# Editing a minibinder against Hcp

The target was Hcp from Acetobacteraceae, the protein whose rings stack into the tube of the type VI secretion system. The site comprised a short helix, an adjacent strand and nearby loops.

Target sequence: MAIFLKYGALNGETTQLSHKQWIEVSSFQWGVGRGVSSGVGGASKRESTAPHVSEIVLTKTFDISSPLLLKESLGGKAVQVKIELTQTDNSGKHVAYQKYVLEDVLISGYSMSSGGARPSESISLNFNKIDSEYLNIDDKFASKTTGHVVFDIALSKLT

Starting minibinder, 77 residues: HSSLDDLSPAELAEGMRIARRMLEVLMEEDGEDPQEVYARLQANAKNPQDLLMKLLKYIVKKLKKEEEEEEEEEENQ

This is the structural model for those sequences.
């Protein structure tokens, strides 16, 4: 499994044909939640808050994208970001099973750990809109969209 | 285009700390002294923001050279 990141126009070191010059990342974390409270009178009185989405947190190893991302974290403009979660097919090609498109992205946190030959980095992304697409991959590794959710934080609207 | 001139002192210090760590990693890989590179960049910098920009540019250039050398080795095998 490989995770690829396209951060605006920034170039990474990936040579994989469908993700040439994308940034390879080690992990991806994202979540959605809402507050739910119980009122007097049991479940029929249950209340909920509007959904909130967490910022996306990525980890990666130091590469050519690292100084560019640090510069972006220090005052970069909002950009579009794409993230693709892939698995390999029988021929070793990377086929996406999850795709995210983020709008108006700013880096809200950047940190670098110490230790080892190449340090690990953690990057937090703040965004105004997320388009999440899940793809089912059949026996011939053809992909088909089986789920598609768009959340616009500025409108607090799920579609 | 981002401008480093608008950074707070705390943001500038943190950016510099991380950038110098990146330089240390690259120079340790080459067996070289990062302080010599840093001193040269500092001597030619107009202010701390310019120093940070020069340091980031040096790091990018170094990493691009490494990428090009790896591609040449793969082609010649």
């Amino acid at each position: 499994m490989a995770i690829f990141l396209k951060y605006g126009a920034l170039n990474g070191e990936t040579t994989q044909l469908s993700h040439k010059q994308w940034i390879e990342v080690s992990s991806f974390q994202w979540g959605v939640g809402r507050g739910v409270s119980s009122g007097v009178g049991g479940a029929s009185k249950r209340e909920s808050t509007a959904p909130h989405v967490s910022e996306i947190v990525l980890t990666k190893t130091f590469d050519i994208s690292s100084p560019l991302l640090l510069k972006e974290s220090l005052g970069g403009k909002a950009v579009q970001v794409k993230i693709e979660l892939t698995q390999t097919d029988n021929s070793g090609k990377h086929v996406a099973y999850q795709k995210y498109v983020l709008e108006d992205v700013l880096i809200s946190g950047y940190s670098m750990s110490s230790g080892g030959a190449r340090p690990s980095e953690s990057i937090s992304l703040n965004f105004n809109k997320i388009d999440s697409e899940y793809l089912n991959i059949d026996d011939k590794f053809a992909s088909k969209t089986t789920g598609h959710v768009v959340f616009d934080i500025a409108l607090s609207k799920l579609t | 285009h981002s401008s480093l001139d608008d950074l707070s002192p705390a943001e500038l210090a943190e950016g510099m700390r991380i950038a110098r760590r990146m330089l240390e990693v690259l120079m340790e890989e080459d067996g070289e002294d990062p302080q010599e590179v840093y001193a040269r960049l500092q001597a030619n910098a107009k202010n701390p923001q310019d120093l940070l920009m020069k340091l980031l540019k040096y790091i990018v250039k170094k990493l691009k050279k490494e990428e090009e050398e790896e591609e040449e080795e793969e082609e010649n095998q």

The starting binder lay against the target's Phe62, Pro67, Leu70, Tyr110 and Met112, mainly through helices 1 and 3, with the target's Lys71 and Arg118 at the edges. All structures and binding changes here were predicted by a computational model, not observed. Each mutant was compared with the parent sequence, the best design up to that point.

## V25P/K65V

Binder Val25, in helix 1, packed against target Phe62 and Pro119, while binder Lys65, in helix 3, had no lasting contact. Introducing V25P/K65V lowered the predicted affinity, and the parent sequence was kept. Pro25 touched target Arg118 instead, binder Glu29 stopped packing there, and Val65 made no steady contact. Proline lacks a backbone amide hydrogen and may have distorted the helix.

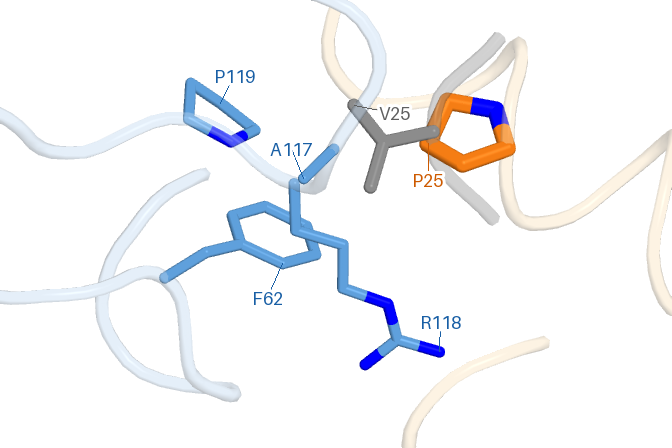
V25P near target Phe62, Arg118 and Pro119, with the old side chain gray, the new one orange and target residues blue. In every panel, a dashed line is a polar contact in that particular model; the text goes by what most predictions agree on, which may be fewer bonds.

## A19H/R21K/M53R

In binder helix 1, Ala19 grazed target Leu70 and Arg21 lay against target Met112; in helix 3, Met53 packed on target Lys71. With A19H/R21K/M53R, predicted binding came out far weaker than for the parent sequence. No reliable binding arrangement emerged to explain this. Histidine may have crowded a tight space, or arginine may have been repelled by the target's lysine.

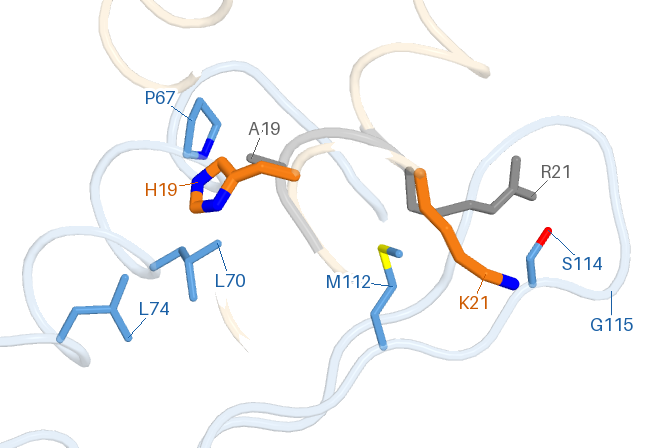
R21K and A19H with target Pro67, Leu70, Leu74 and Met112.

## L56V/I59W/V60K

Binder Leu56, Ile59 and Val60, in helix 3, surrounded target Pro67, with the leucine also reaching target Lys71 and the valine target Leu68. With L56V/I59W/V60K in place, the modelled binder greatly underperformed the parent sequence. It could not be placed with confidence. Shortening, enlarging and charging neighboring side chains plausibly spoiled their nonpolar fit around the proline.

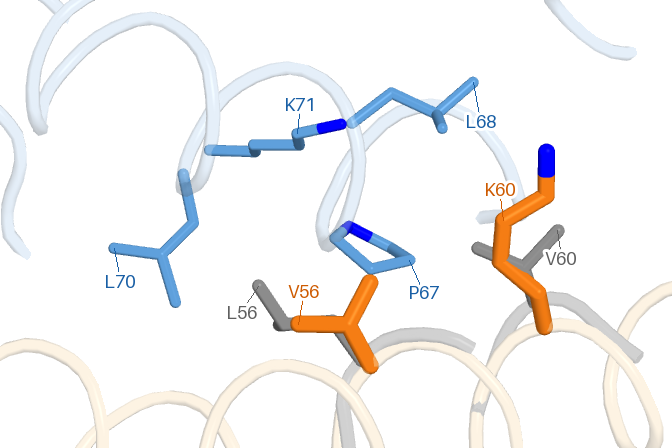
L56V and V60K, overlaid on the parent's pose, with target Pro67, Leu68, Leu70 and Lys71.

## S3E/E67F

Ser3, in the binder's opening loop, had no stable contact, and binder Glu67, in helix 3, brushed target Glu13 and Ile64. S3E/E67F boosted predicted binding, and this mutant became the parent sequence. Glu3 formed a salt bridge with target Lys71 and Phe67 packed against target Glu13, although binder Leu4 left target Leu74. Either the new charge pair or the removal of an acid beside an acid could have helped.

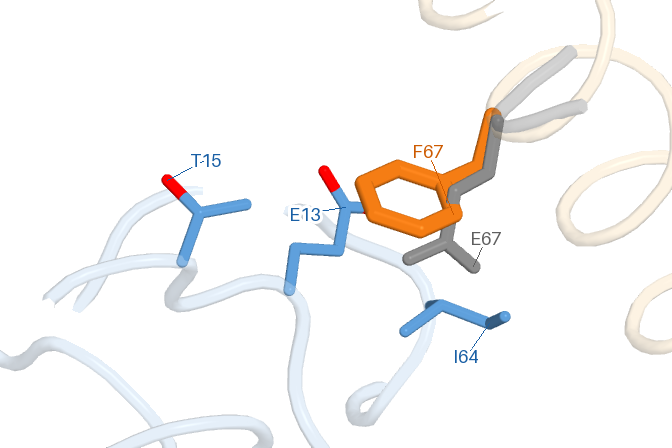
E67F beside target Glu13, Thr15 and Ile64.

## L7F/E29D/F67W

Binder Leu7, in the opening loop, packed on target Leu74; binder Glu29, in helix 1, formed a salt bridge with target Arg118; and binder Phe67 rested on target Glu13. Computationally, the L7F/E29D/F67W mutant bound very unfavorably compared with the parent sequence. Both new aromatics kept their partners, but Asp29 lost its contact and binder Leu26 came off target Phe62. Aspartate, one carbon shorter than glutamate, probably could not reach the arginine.

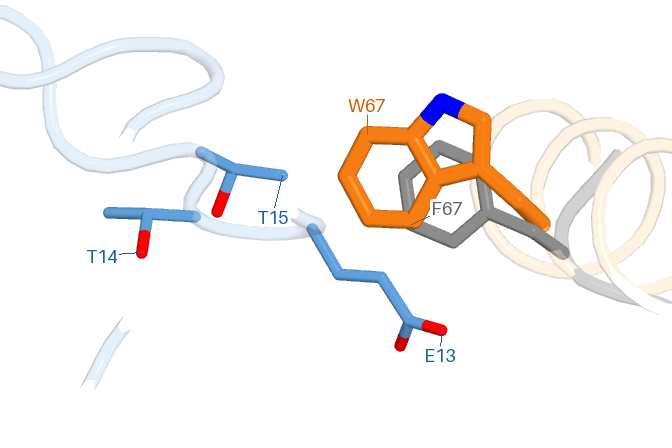
F67W beside target Glu13, Thr14 and Thr15.

## E11M/I18N

In binder helix 1, Glu11 skimmed target Leu74, and Ile18 packed against target Leu70, Tyr110 and Met112. Relative to the parent sequence, E11M/I18N neither raised nor lowered the predicted affinity appreciably, and it was not adopted. Met11 packed on target Leu74, while Asn18 kept its first two partners but lost target Met112. A nonpolar gain may have offset a nonpolar loss.

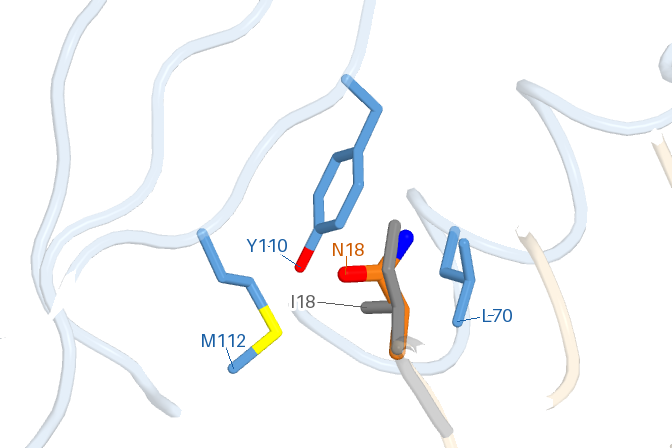
I18N with target Leu70, Tyr110 and Met112.

## E11N/F67W

Binder Glu11 lay just within reach of target Leu74, and binder Phe67 packed on target Glu13. Introducing E11N/F67W kept the predicted affinity about level, so the parent sequence stayed. Asn11 remained marginal, while Trp67 kept the packing and added a hydrogen bond to the backbone of target Glu13. Tryptophan thus seemed tolerated, pointing to the other edits as the likelier trouble in L7F/E29D/F67W.

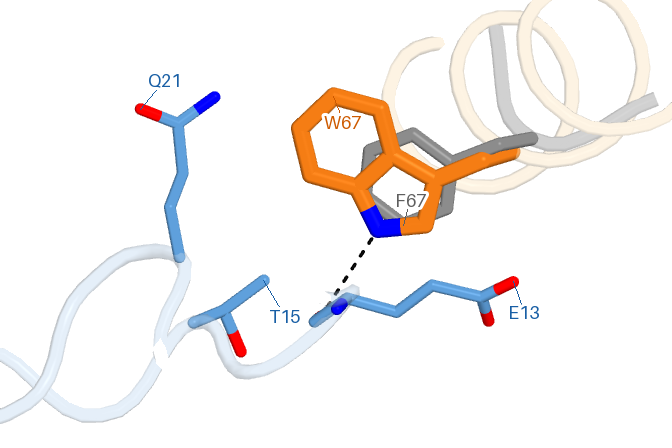
F67W with target Glu13, Thr15 and Gln21.

## E3Q/M22W/F67W

Binder Glu3 paired with target Lys71, and binder Phe67 met target Glu13. Binder Met22, in helix 1, nestled among target Phe62, Ser66, Pro67, Leu70, Tyr110 and Met112. With E3Q/M22W/F67W, computed binding came out weaker than for the parent sequence.

Gln3 lost the salt bridge, and Trp67 again bonded to the target backbone. Trp22 hydrogen-bonded to target Glu121 but lost target Met112. Binder Ile59 gained target Phe62, while binder Ile18, Val25 and Leu56 each lost a partner, suggesting that the bulky ring displaced its neighbors.

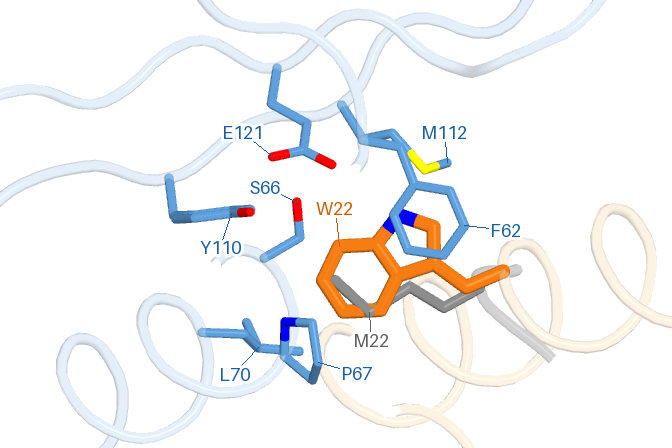
M22W among target Phe62, Pro67, Leu70, Tyr110, Met112 and Glu121.

## E14R/K62R/K64E

Binder Glu14, in helix 1, and Lys62, in helix 3, had no steady partners; binder Lys64 packed on target Ile64. With E14R/K62R/K64E in place, the binder was predicted to outbind the parent sequence, and it took over that role. Arg14 hydrogen-bonded to the backbone of target Tyr110, and Glu64 kept the packing. The new bond may have outweighed two like-charge approaches: binder Arg62 near target Arg118, and binder Glu70 near target Glu13.

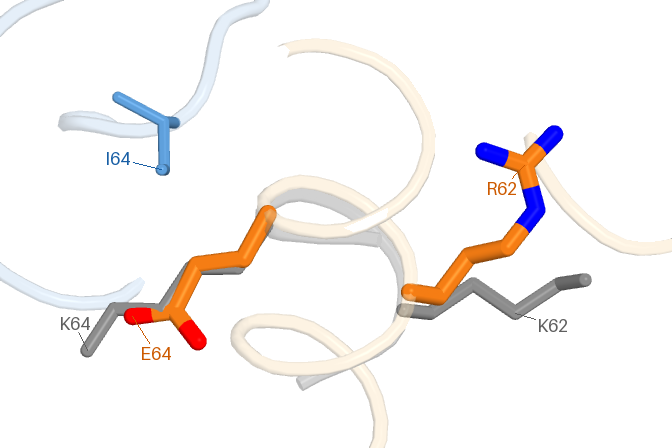
K64E and K62R, with target Ile64.

## E64K/E66R/F67K

Along binder helix 3, Glu64 touched target Ile64, Glu66 formed a salt bridge with target Arg118, and Phe67 now covered target Glu13 and Thr15. E64K/E66R/F67K reduced predicted binding. Lys64 kept its contact, but Arg66 had none, Lys67 only grazed target Glu13, and binder Leu26 left target Phe62. Losing the salt bridge and the aromatic packing were both plausible costs.

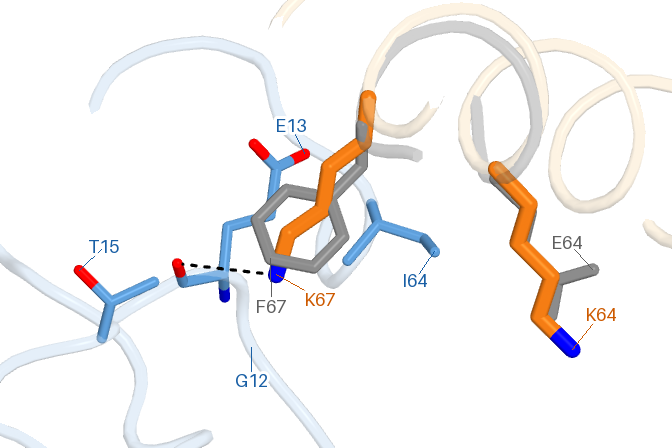
F67K and E64K with target Glu13, Thr15 and Ile64.

## L52I/L63I/E64K

In binder helix 3, Leu52 brushed target Leu74, Leu63 packed against target Phe62, Asp63, Ile64 and Pro67, and Glu64 met target Ile64. Computationally, the L52I/L63I/E64K mutant bound much less favorably than the parent sequence. Ile52 and Lys64 retained the old contacts, but binder Ile63 lost target Asp63 and Pro67, and binder Phe67 lost target Thr15. Isoleucine branches closer to the backbone than leucine and may have filled this spot poorly.

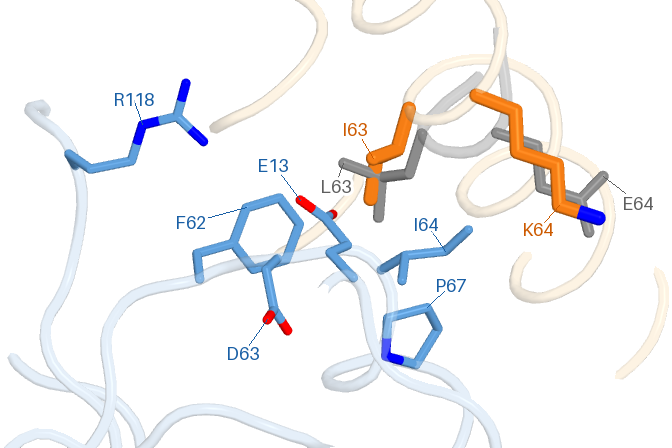
L63I and E64K with target Phe62, Asp63, Ile64 and Pro67.

## E11K/I18L/A19E

Binder Glu11 and Ala19 lightly touched target Leu74 and Leu70, respectively, while binder Ile18 sat on target Leu70, Tyr110 and Met112. Relative to the parent sequence, the predicted affinity of E11K/I18L/A19E was sharply lowered, and no dependable pose was found. Positions 11 and 18 had tolerated other edits, so suspicion fell on a larger, charged residue at 19, as a bulkier one there had also accompanied a steep predicted loss.

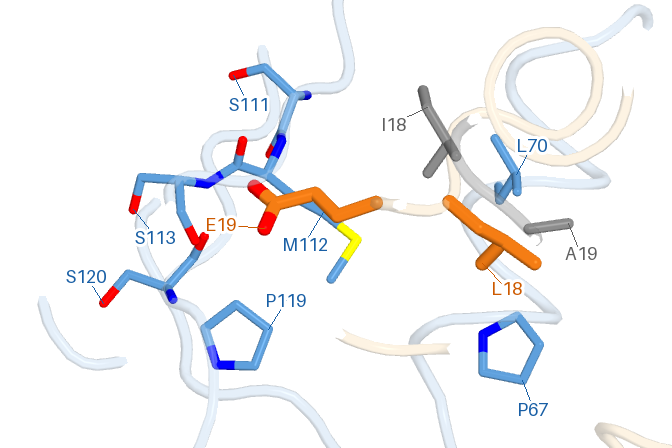
I18L and A19E, overlaid on the parent's pose, with target Pro67, Leu70 and Met112.

## M22E/L56F

Binder Met22 occupied the nonpolar center around target Phe62, Leu70 and Tyr110, and binder Leu56 packed on target Pro67 and Lys71. Introducing M22E/L56F greatly lowered the predicted affinity, leaving the binder's placement uncertain. Burying a carboxylate would probably have been costly, though the larger ring at 56 could also have interfered.

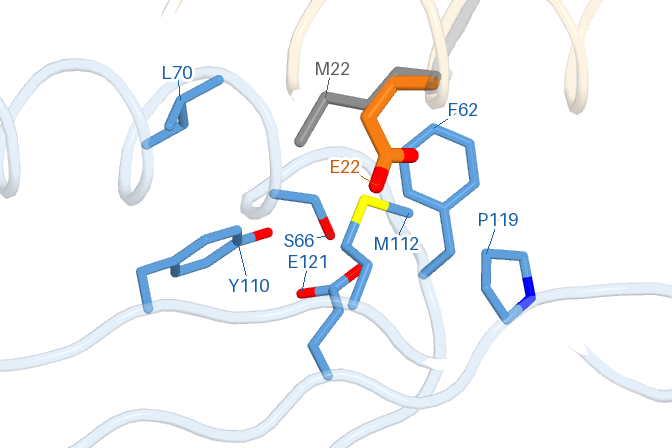
M22E, overlaid on the parent's pose, with target Phe62, Leu70, Tyr110 and Met112.

## L26F/L56E/E71P

Binder Leu26, in helix 1, packed on target Phe62; in helix 3, Leu56 lay on target Pro67 and Lys71, and Glu71 skimmed target Thr15. With L26F/L56E/E71P, modelled binding came out far weaker than for the parent sequence. The binder docked differently: Phe26 met target Leu70, Glu56 paired with target Arg118 and touched target Pro119, and Pro71 had no steady contact. The new salt bridge apparently could not replace the original nonpolar fit.

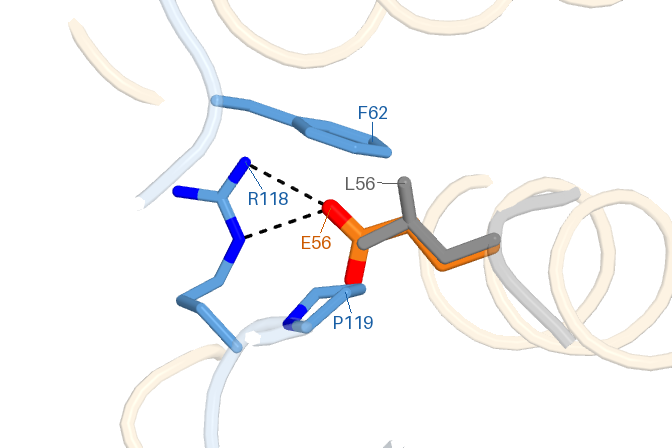
L56E with target Phe62, Arg118 and Pro119, the parent binder overlaid on the mutant's pose.

## G15L/L26V/L56F

Binder Gly15, in helix 1, sat just against target Leu70 and Leu74; binder Leu26 contacted target Phe62, and binder Leu56 target Pro67 and Lys71. With G15L/L26V/L56F in place, the binder was predicted to fall far short of the parent sequence. The pose changed, putting Leu15 on target Phe62, Val26 faintly against target Leu70, and Phe56 on target Phe62, Met112, Ser114 and Pro119. Added bulk at 15 or 56 may have blocked the original arrangement.

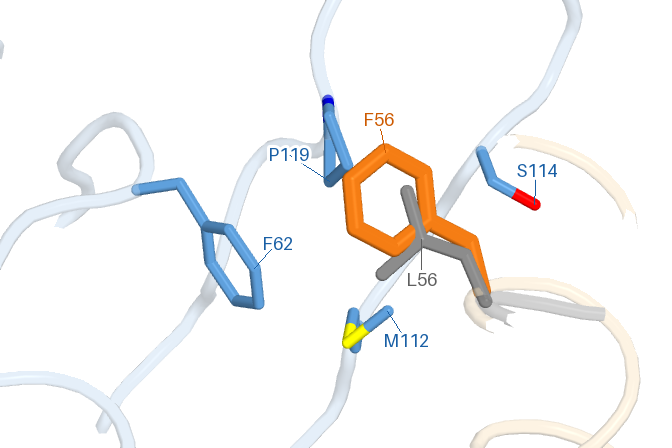
L56F with target Phe62, Met112, Ser114 and Pro119, the parent binder overlaid on the mutant's pose.

## E11R/I59L

Binder Glu11 grazed target Leu74, and binder Ile59 packed on target Pro67. E11R/I59L left predicted binding essentially as it was and was not carried forward. Leu59 preserved the packing, as suited a similar nonpolar side chain. Arg11 packed on target Leu74 and hydrogen-bonded to the backbone of target Ser73 and Leu74, but these added contacts brought no evident gain.

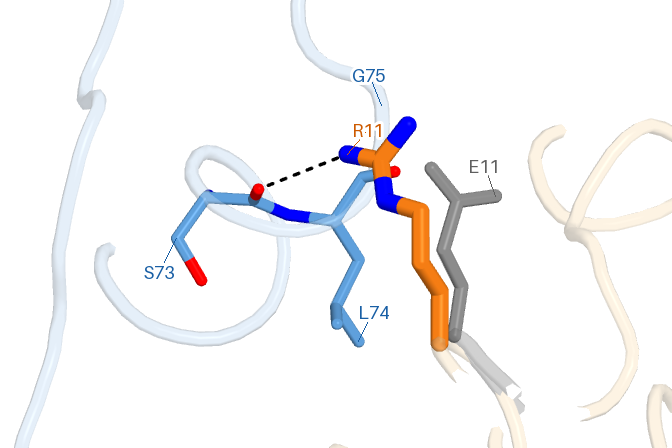
E11R beside target Ser73, Leu74 and Gly75.

## E3L/L56T/E66A

Binder Glu3 and Glu66 formed salt bridges with target Lys71 and Arg118, respectively, and binder Leu56 packed on target Pro67 and Lys71. Computationally, the E3L/L56T/E66A mutant bound far less favorably than the parent sequence. Both bridges vanished, Thr56 only brushed target Pro67 and Leu70, and binder Phe67 lost target Thr15. Binder Leu4 regained target Leu74, apparently too little to offset losses at the center and both edges.

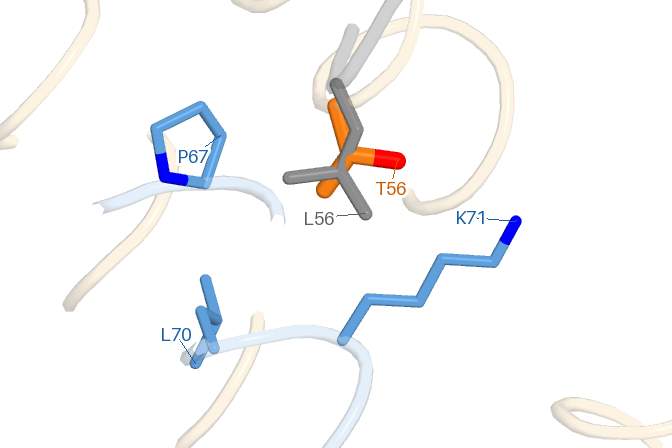
L56T with target Pro67, Leu70 and Lys71.

## V25I/E29Q/F67K

Binder Val25 packed on target Phe62 and Pro119, binder Glu29 paired with target Arg118, and binder Phe67 covered target Glu13 and Thr15. Relative to the parent sequence, V25I/E29Q/F67K had a lowered predicted affinity. Ile25 kept both partners, whereas Gln29 and Lys67 barely reached target Arg118 and Glu13, respectively. The missing charge and missing ring were therefore the likelier causes.

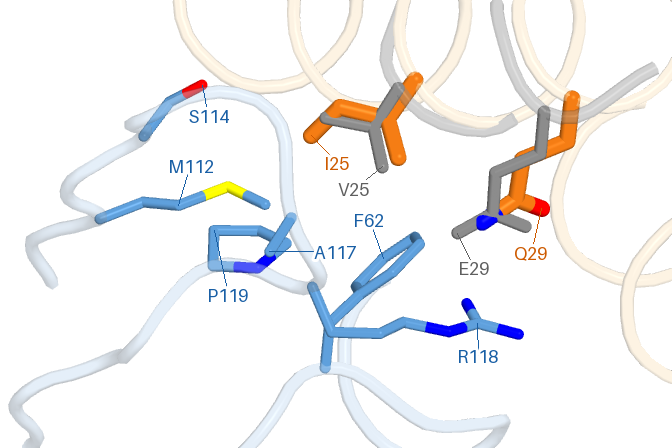
V25I and E29Q with target Phe62, Met112, Arg118 and Pro119.

## The final design

The best design carried S3E/E14R/K62R/K64E/E67F. It was predicted to bind better than the starting sequence, with a confidently modelled interface.

Final sequence: HSELDDLSPAELARGMRIARRMLEVLMEEDGEDPQEVYARLQANAKNPQDLLMKLLKYIVKRLEKEFEEEEEEEENQ

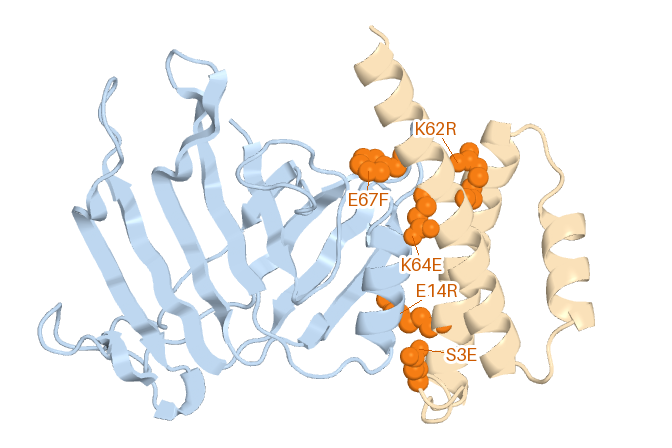
The final complex, with the target pale blue, the binder pale orange and side chains changed from the start as orange spheres.

## What this target wants from a binder

The predictions favored a closely fitted nonpolar center, though edits always came in groups and individual contributions remained inferences. Binder Met22, supported by Ile18, Val25 and Leu26, covered the patch around target Phe62, Leu70 and Tyr110. Binder Leu56, Ile59, Val60 and Leu63 enclosed target Pro67 with medium aliphatic side chains. Every mutant replacing Leu56 was predicted to bind far worse, whereas leucine at 59 appeared tolerated.

At the edges, the predictions favored binder glutamates at 3, facing target Lys71, and at 29 and 66, facing target Arg118. They also favored an aromatic at binder position 67 beside target Glu13, and possibly binder Arg14 reaching the backbone of target Tyr110. Binder position 11 accepted varied side chains without clear benefit.

They argued against charge or extra bulk in the center, larger residues at binder positions 15 and 19, proline within the contacting helices, and shortening, neutralizing or reversing the edge glutamates.